Our target is an Apea-like HEPN domain-containing protein from Candidatus Terrybacteria, possibly just one domain of it: MVLAGTSEVNQDFKERIAWWYFKLSNVKLKIWQDPWLDFMLCWMIFDAYLTEISQSGLDCDKLNYFYQNKSDFKDRILAKWNSLSGYAIKLKELSPIQDMRPNSGRMVYLNDENSLEQTFDFVYQIRCNLFHGAKDIKNARDADLVSRGAKFLRFCIDRWMYR

And here is our starting design, an 81-residue minibinder: MRRRGGSSEDKRRMREFLEEIVIEMIREIKEEEDDDDDEEDAEEDVEELLEMLMFLFKRQFGDDDDEFEKMMANLKALLRR

Predicted starting complex, target first:
């Protein structure tokens, strides 16, 4: 187990992702404007980052590691939190969301747009509801959640990549 | 609570989600009536997307998923058709 000194990713990993991220962000494919794809690509980038810094395959462990440890990614988004909180406010308008796993009954809240943990937990739940098959992905509210989640994640990744 | 990144079920759902979106993307490219040069540029962009997806999927789930490799090969073939 590697402790506190492993909050940064391999430079080759970041450079390869950055190359694709910027190349693909400049294309004008009509389906590229699909918020479902945008959300999922941004989430996959973030998830790969979390895997690199935490060395864990468990989502709970990866997010907790991110919340509890310093990292370049987190420092960069916190430096721009005034701007990022505007995206969190848009997500908060759709709070709470239900955990769609069978028999869960759990609701996930975003009540404080200045809370990194609440905001990322909320976005993670959007992803979970898509992936676990417990959610009807064709309804307008779910599309709205995905769109706002994508914008939040893309702002974070932009900050990580350059600022 | 279901929270395991890399679980067998999570991996399968990611494959299904990615396949569905990429197939729809390819269909839209092939149905576009605009200039053939625009279609060729879009196909190159999808090829880059597939490379990125291969990289990210393998980083999250490992590189021993035969179903993922078969899926990607089929998508590349569909794109080139």
């Amino acid at each position: 187990m590697v402790l506190a000194g492993t909050s940064e990713v391999n430079q080759d990993f970041k450079e390869r992702i950055a190359w694709w991220y910027f190349k693909l962000s400049n294309v004008k494919l009509k389906i590229w404007q699909d918020p479902w794809l945008d959300f999922m690509l941004c989430w996959m980038i973030f998830d790969a980052y979390l895997t690199e810094i935490s060395q864990s395959g468990l989502d709970c462990d990866k997010l907790n590691y991110f919340y509890q440890n310093k990292s370049d990614f987190k420092d960069r988004i916190l430096a721009k939190w005034n701007s990022l909180s505007g995206y969190a406010i848009k997500l908060k308008e759709l709070s709470p969301i239900q955990d769609m796993r069978p028999n869960s009954g759990r609701m996930v809240y975003l009540n404080d747009e200045n809370s990194l943990e609440q905001t990322f937990d909320f976005v993670y739940q959007i992803r979970c509801n898509l992936f676990h098959g417990a959610k009807d992905i064709k309804n307008a509210r779910d599309a709205d959640l995905v769109s706002r989640g994508a914008k939040f994640l893309r702002f974070c990744i932009d900050r990580w990549m350059y600022r | 609570m279901r929270r395991r990144g890399g679980s067998s079920e999570d991996k399968r759902r990611m494959r299904e989600f990615l396949e569905e979106i990429v197939i729809e993307m390819i269909r839209e490219i092939k149905e576009e009536e605009d200039d053939d040069d625009d279609e060729e540029d879009a196909e190159e962009d999808v090829e880059e997307l597939l490379e990125m997806l291969m990289f990210l999927f393998k980083r999250q789930f490992g590189d021993d998923d035969d179903e993922f490799e078969k899926m990607m090969a089929n998508l590349k073939a569909l794109l080139r058709r």

The site is mostly helical and largely hydrophobic. The binder's first helix lies against target residues Trp36, Leu37, Met40 and Phe131, its second against Trp20, Leu24 and Ile45, and both reach Met44. Every structure and binding effect we discuss comes from computational prediction, with nothing measured at the bench. Each trial is compared with the baseline, the best design so far.

We begin with E24V, which is expected to make binding neither stronger nor weaker. Neither glutamate nor valine at this position in the first helix holds a steady contact with the target, so we keep Glu24.

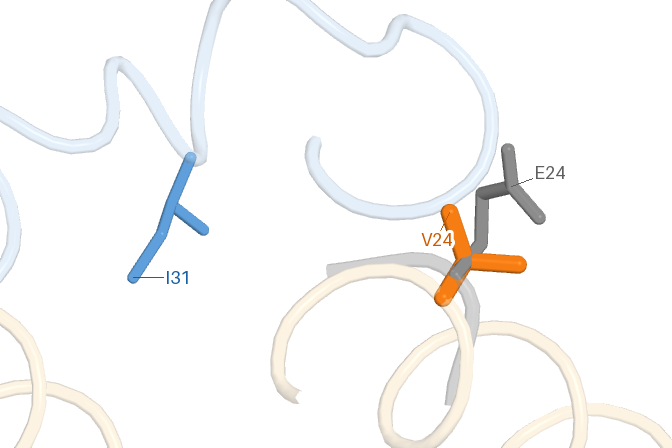
E24V beside target Ile31, with the old side chain in gray, the new one in orange and target residues in blue. Dashes in these pictures mark polar contacts in a single prediction; the text follows the consensus of the predictions, so the two can differ.

The predicted outcome of L56H is a large loss of binding. Leu56, in the second helix, nestles among target Ile17, Met44 and Ile45. With histidine, the binder cannot be placed reliably at all. A polar ring is probably a poor fit for these greasy neighbors.

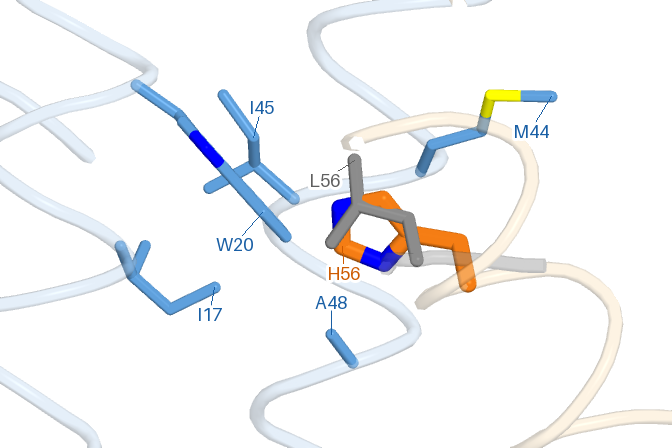
L56H with target Ile17, Trp20, Met44, Ile45 and Ala48.

The E51K variant shows essentially unchanged binding in the model. Glu51, in the second helix, rests against target Trp20, while lysine only grazes it. Neither the charge nor that contact seems to matter much.

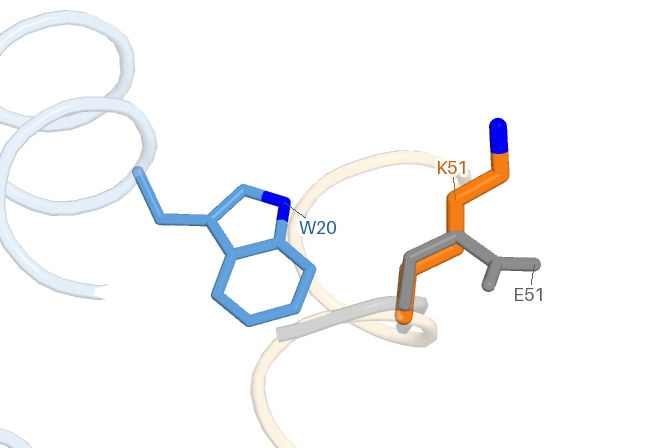
E51K beside target Trp20.

There is reason to expect that F17Q weakens binding. In the first helix, Phe17 lies against target Trp36, Met40 and Phe131. Glutamine keeps only Trp36, and its new hydrogen bond to that residue apparently cannot replace the ring's broad hydrophobic contact.

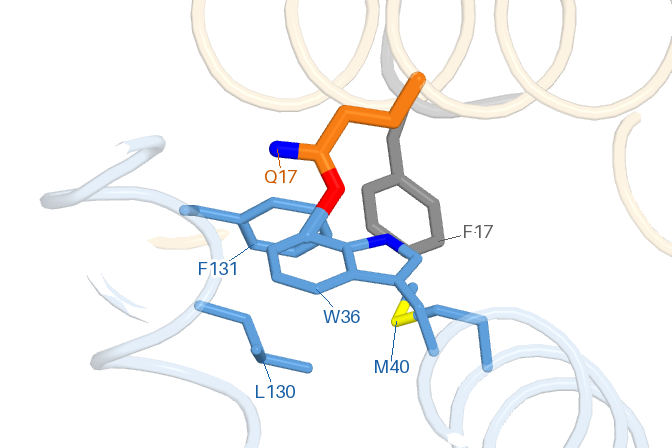
F17Q with target Trp36, Met40, Leu130 and Phe131.

For R3A, the computed outcome is no real change in binding. Arginine and alanine in this opening loop both just brush target Cys60, Arg101 and Tyr124. Binder Arg13 also loses its hydrogen bond to the backbone of target Phe131, at no evident cost.

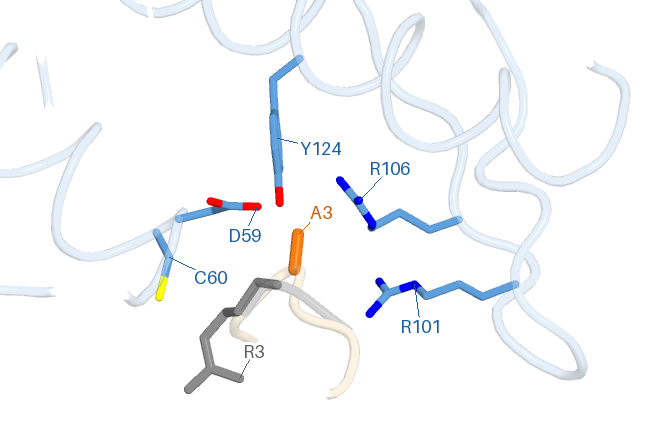
R3A with target Cys60, Arg101 and Tyr124 among its neighbors.

The D10N variant shows greatly reduced predicted binding. Asp10, in the first helix, forms a salt bridge with target Arg127. Asparagine is almost the same size but neutral, and it makes no steady contact. Binder Leu56 also slips away from target Ile45. So we infer that the negative charge helps anchor this end of the helix.

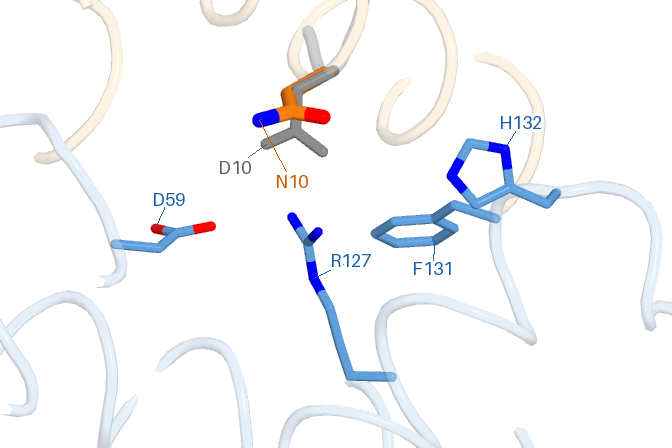
D10N with target Asp59, Arg127, Phe131 and His132.

We can expect L53V to make binding weaker. From the second helix, Leu53 reaches target Leu41 and Met44, whereas the shorter valine scarcely meets Met44. Other contacts go too, including binder Asp10's salt bridge, which suggests that leucine's reach helps seat the whole binder.

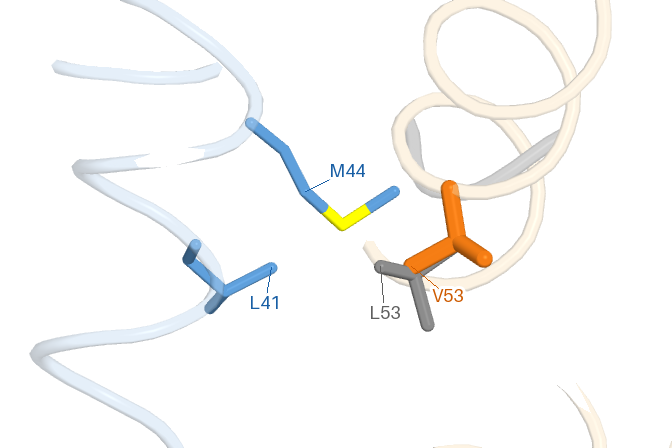
L53V with target Leu41 and Met44.

The modelled outcome of R13K is binding much as before. Like arginine, lysine at this first-helix position leans on target Phe131 and hydrogen-bonds to its backbone. One long, positive side chain seems to stand in for the other, and the baseline stays.

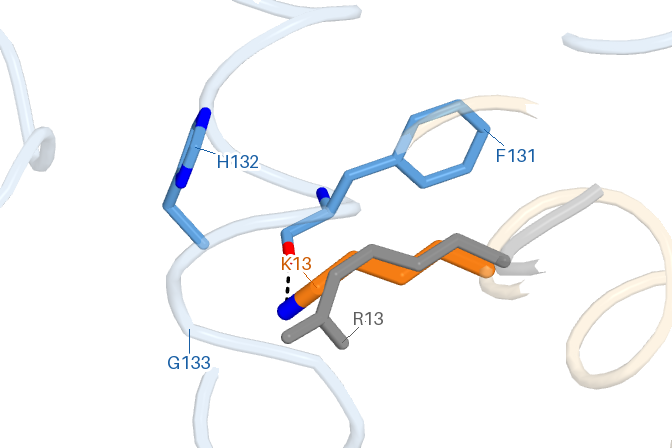
R13K with target Phe131, His132 and Gly133.

The F55V variant shows reduced binding in the prediction. The binder's Phe55, in the second helix, spans target Phe13, Arg16, Ile17 and Trp20. Valine retains only Trp20, so it is probably too small for this patch. A new salt bridge from binder Glu20 to target Lys135 does not make up the difference.

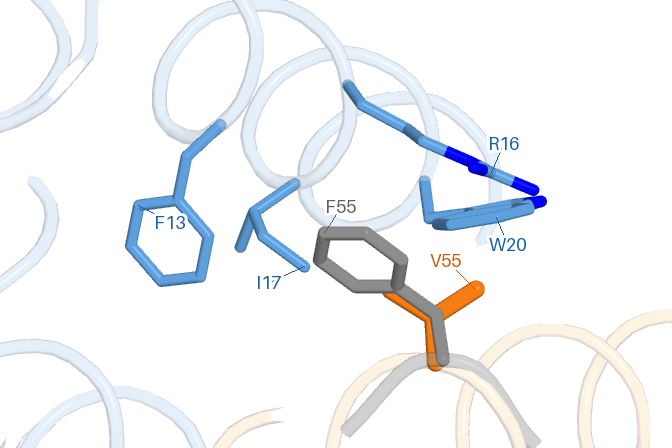
F55V with target Phe13, Arg16, Ile17 and Trp20.

R2E is expected to leave binding about where it is. Arg2, in the opening loop, makes a backbone hydrogen bond with target Arg101, while glutamate has no lasting contact. That bond appears dispensable, and our baseline is still the starting design.

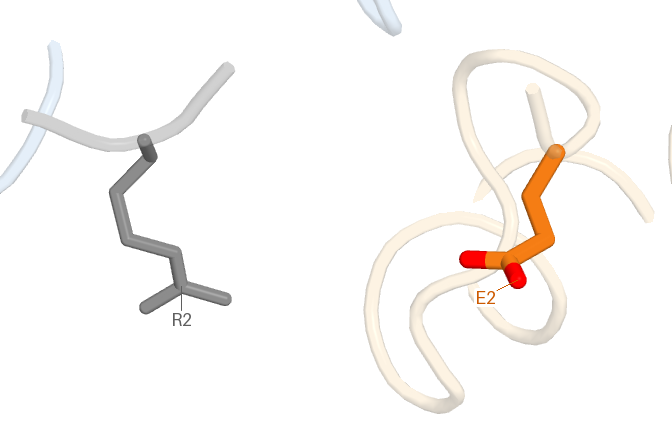
R2E, with the old binder laid onto the new pose and no target residue close enough to draw.

The predicted outcome of R13F is a gain in binding. Arginine's hydrogen bond to the target backbone goes, but the new ring keeps contact with target Phe131 and adds Leu130. An aromatic face plausibly suits these hydrophobic residues better than a charged chain does. Contacts shift elsewhere too: binder Ile21 gains target Ile31 and binder Met25 gains target Leu29 and Trp32, while binder Phe17 lets go of target Phe131. We carry R13F forward as the new baseline.

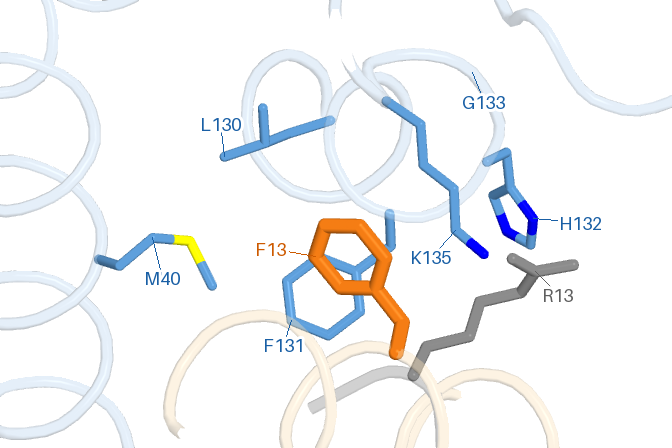
R13F with target Met40, Leu130 and Phe131 among the surrounding residues.

The E20I variant shows weaker computed binding than this new baseline. Neither side chain at this first-helix position touches the target steadily, so the contacts do not explain the loss. Glu20 stays.

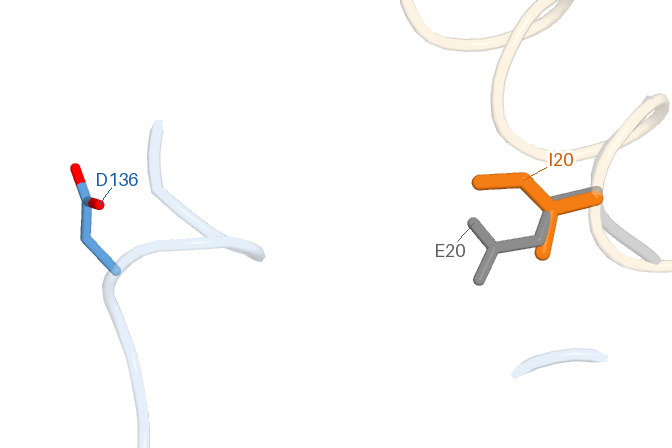
E20I beside target Asp136.

There is reason to expect that F13L makes binding much weaker. Leucine still touches target Phe131 but gives up Leu130, and binder Ile21 and Glu24 both lose target Ile31. Being hydrophobic is apparently not enough here. Set beside arginine and lysine, this suggests that the advantage lies in phenylalanine's size and flat shape.

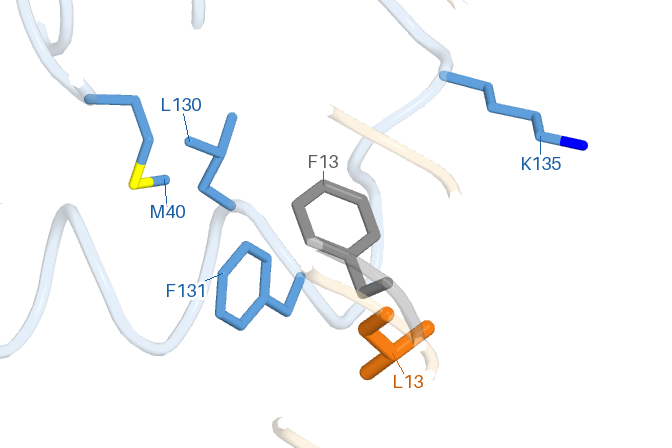
F13L with target Met40, Leu130, Phe131 and Lys135.

For F17L, the modelled outcome is a large loss of binding. In this baseline, Phe17 touches target Trp36, Leu37 and Met40, and leucine keeps only Met40. Further off, the salt bridge from binder Asp45 to target Lys23 disappears. Since both glutamine and leucine fall short, the position seems to need the ring's full breadth.

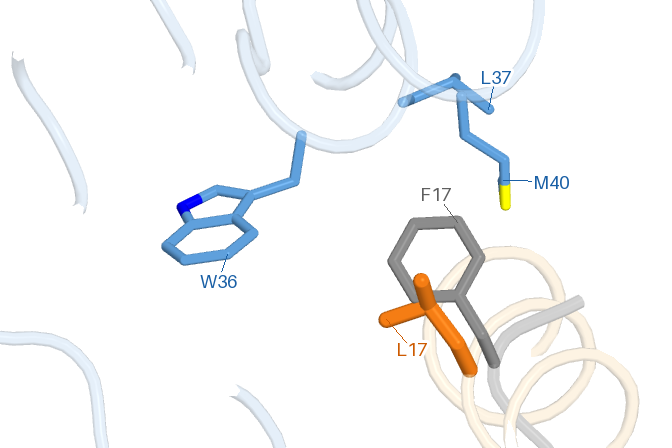
F17L with target Trp36, Leu37 and Met40.

The Q60I variant shows improved predicted binding. Gln60, in the second helix, rests against target Asp47, without the hydrogen bond it made in the starting design. Isoleucine keeps that contact and adds target Met44 and Ala48, while binder Leu56 regains target Ile17. The added hydrophobic contact probably outweighs two new like-charge approaches, binder Asp10 to target Asp59 and binder Arg59 to target Arg16. We keep Q60I.

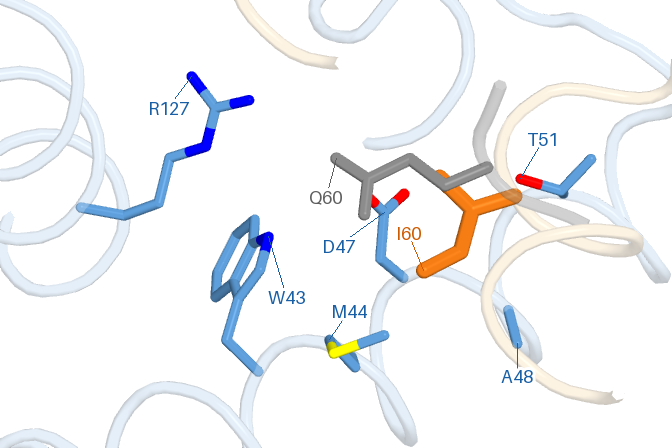
Q60I with target Met44, Asp47 and Ala48 among the surrounding residues.

That makes R13F+Q60I our best design, predicted to bind far better than the start, with a confidently modelled interface: MRRRGGSSEDKRFMREFLEEIVIEMIREIKEEEDDDDDEEDAEEDVEELLEMLMFLFKRIFGDDDDEFEKMMANLKALLRR

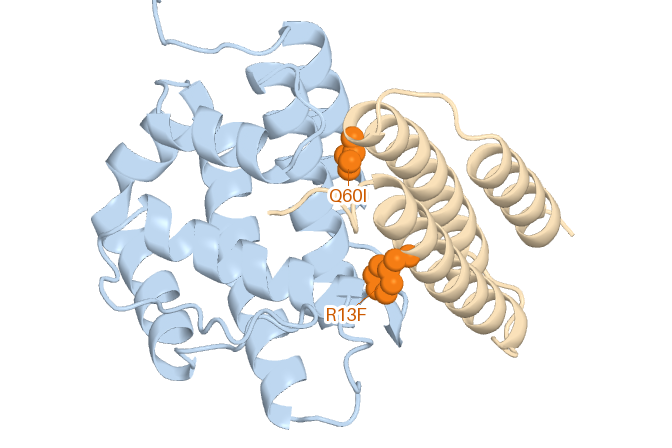
The final complex, with the target in pale blue, the binder in pale orange and the side chains that differ from the start as orange spheres.

So what does this target want from a binder? The predictions favor broad hydrophobic coverage from both helices, together with a well-placed charge. They favor phenylalanine at binder position 13, against target Leu130 and Phe131; at 17, against target Trp36, Leu37 and Met40; and at 55, across target Phe13, Arg16, Ile17 and Trp20. Around target Met44, they favor aliphatic side chains: leucine at binder positions 53 and 56, and isoleucine at 60. And they favor aspartate at binder position 10, paired with target Arg127.

Binder positions 2, 3, 24 and 51 tolerate the mutations tried, whereas position 20 does better with glutamate than isoleucine, for reasons we cannot see. The predictions argue against shrinking the aromatic residues or Leu53, putting polar side chains at 17 or 56, and neutralizing Asp10.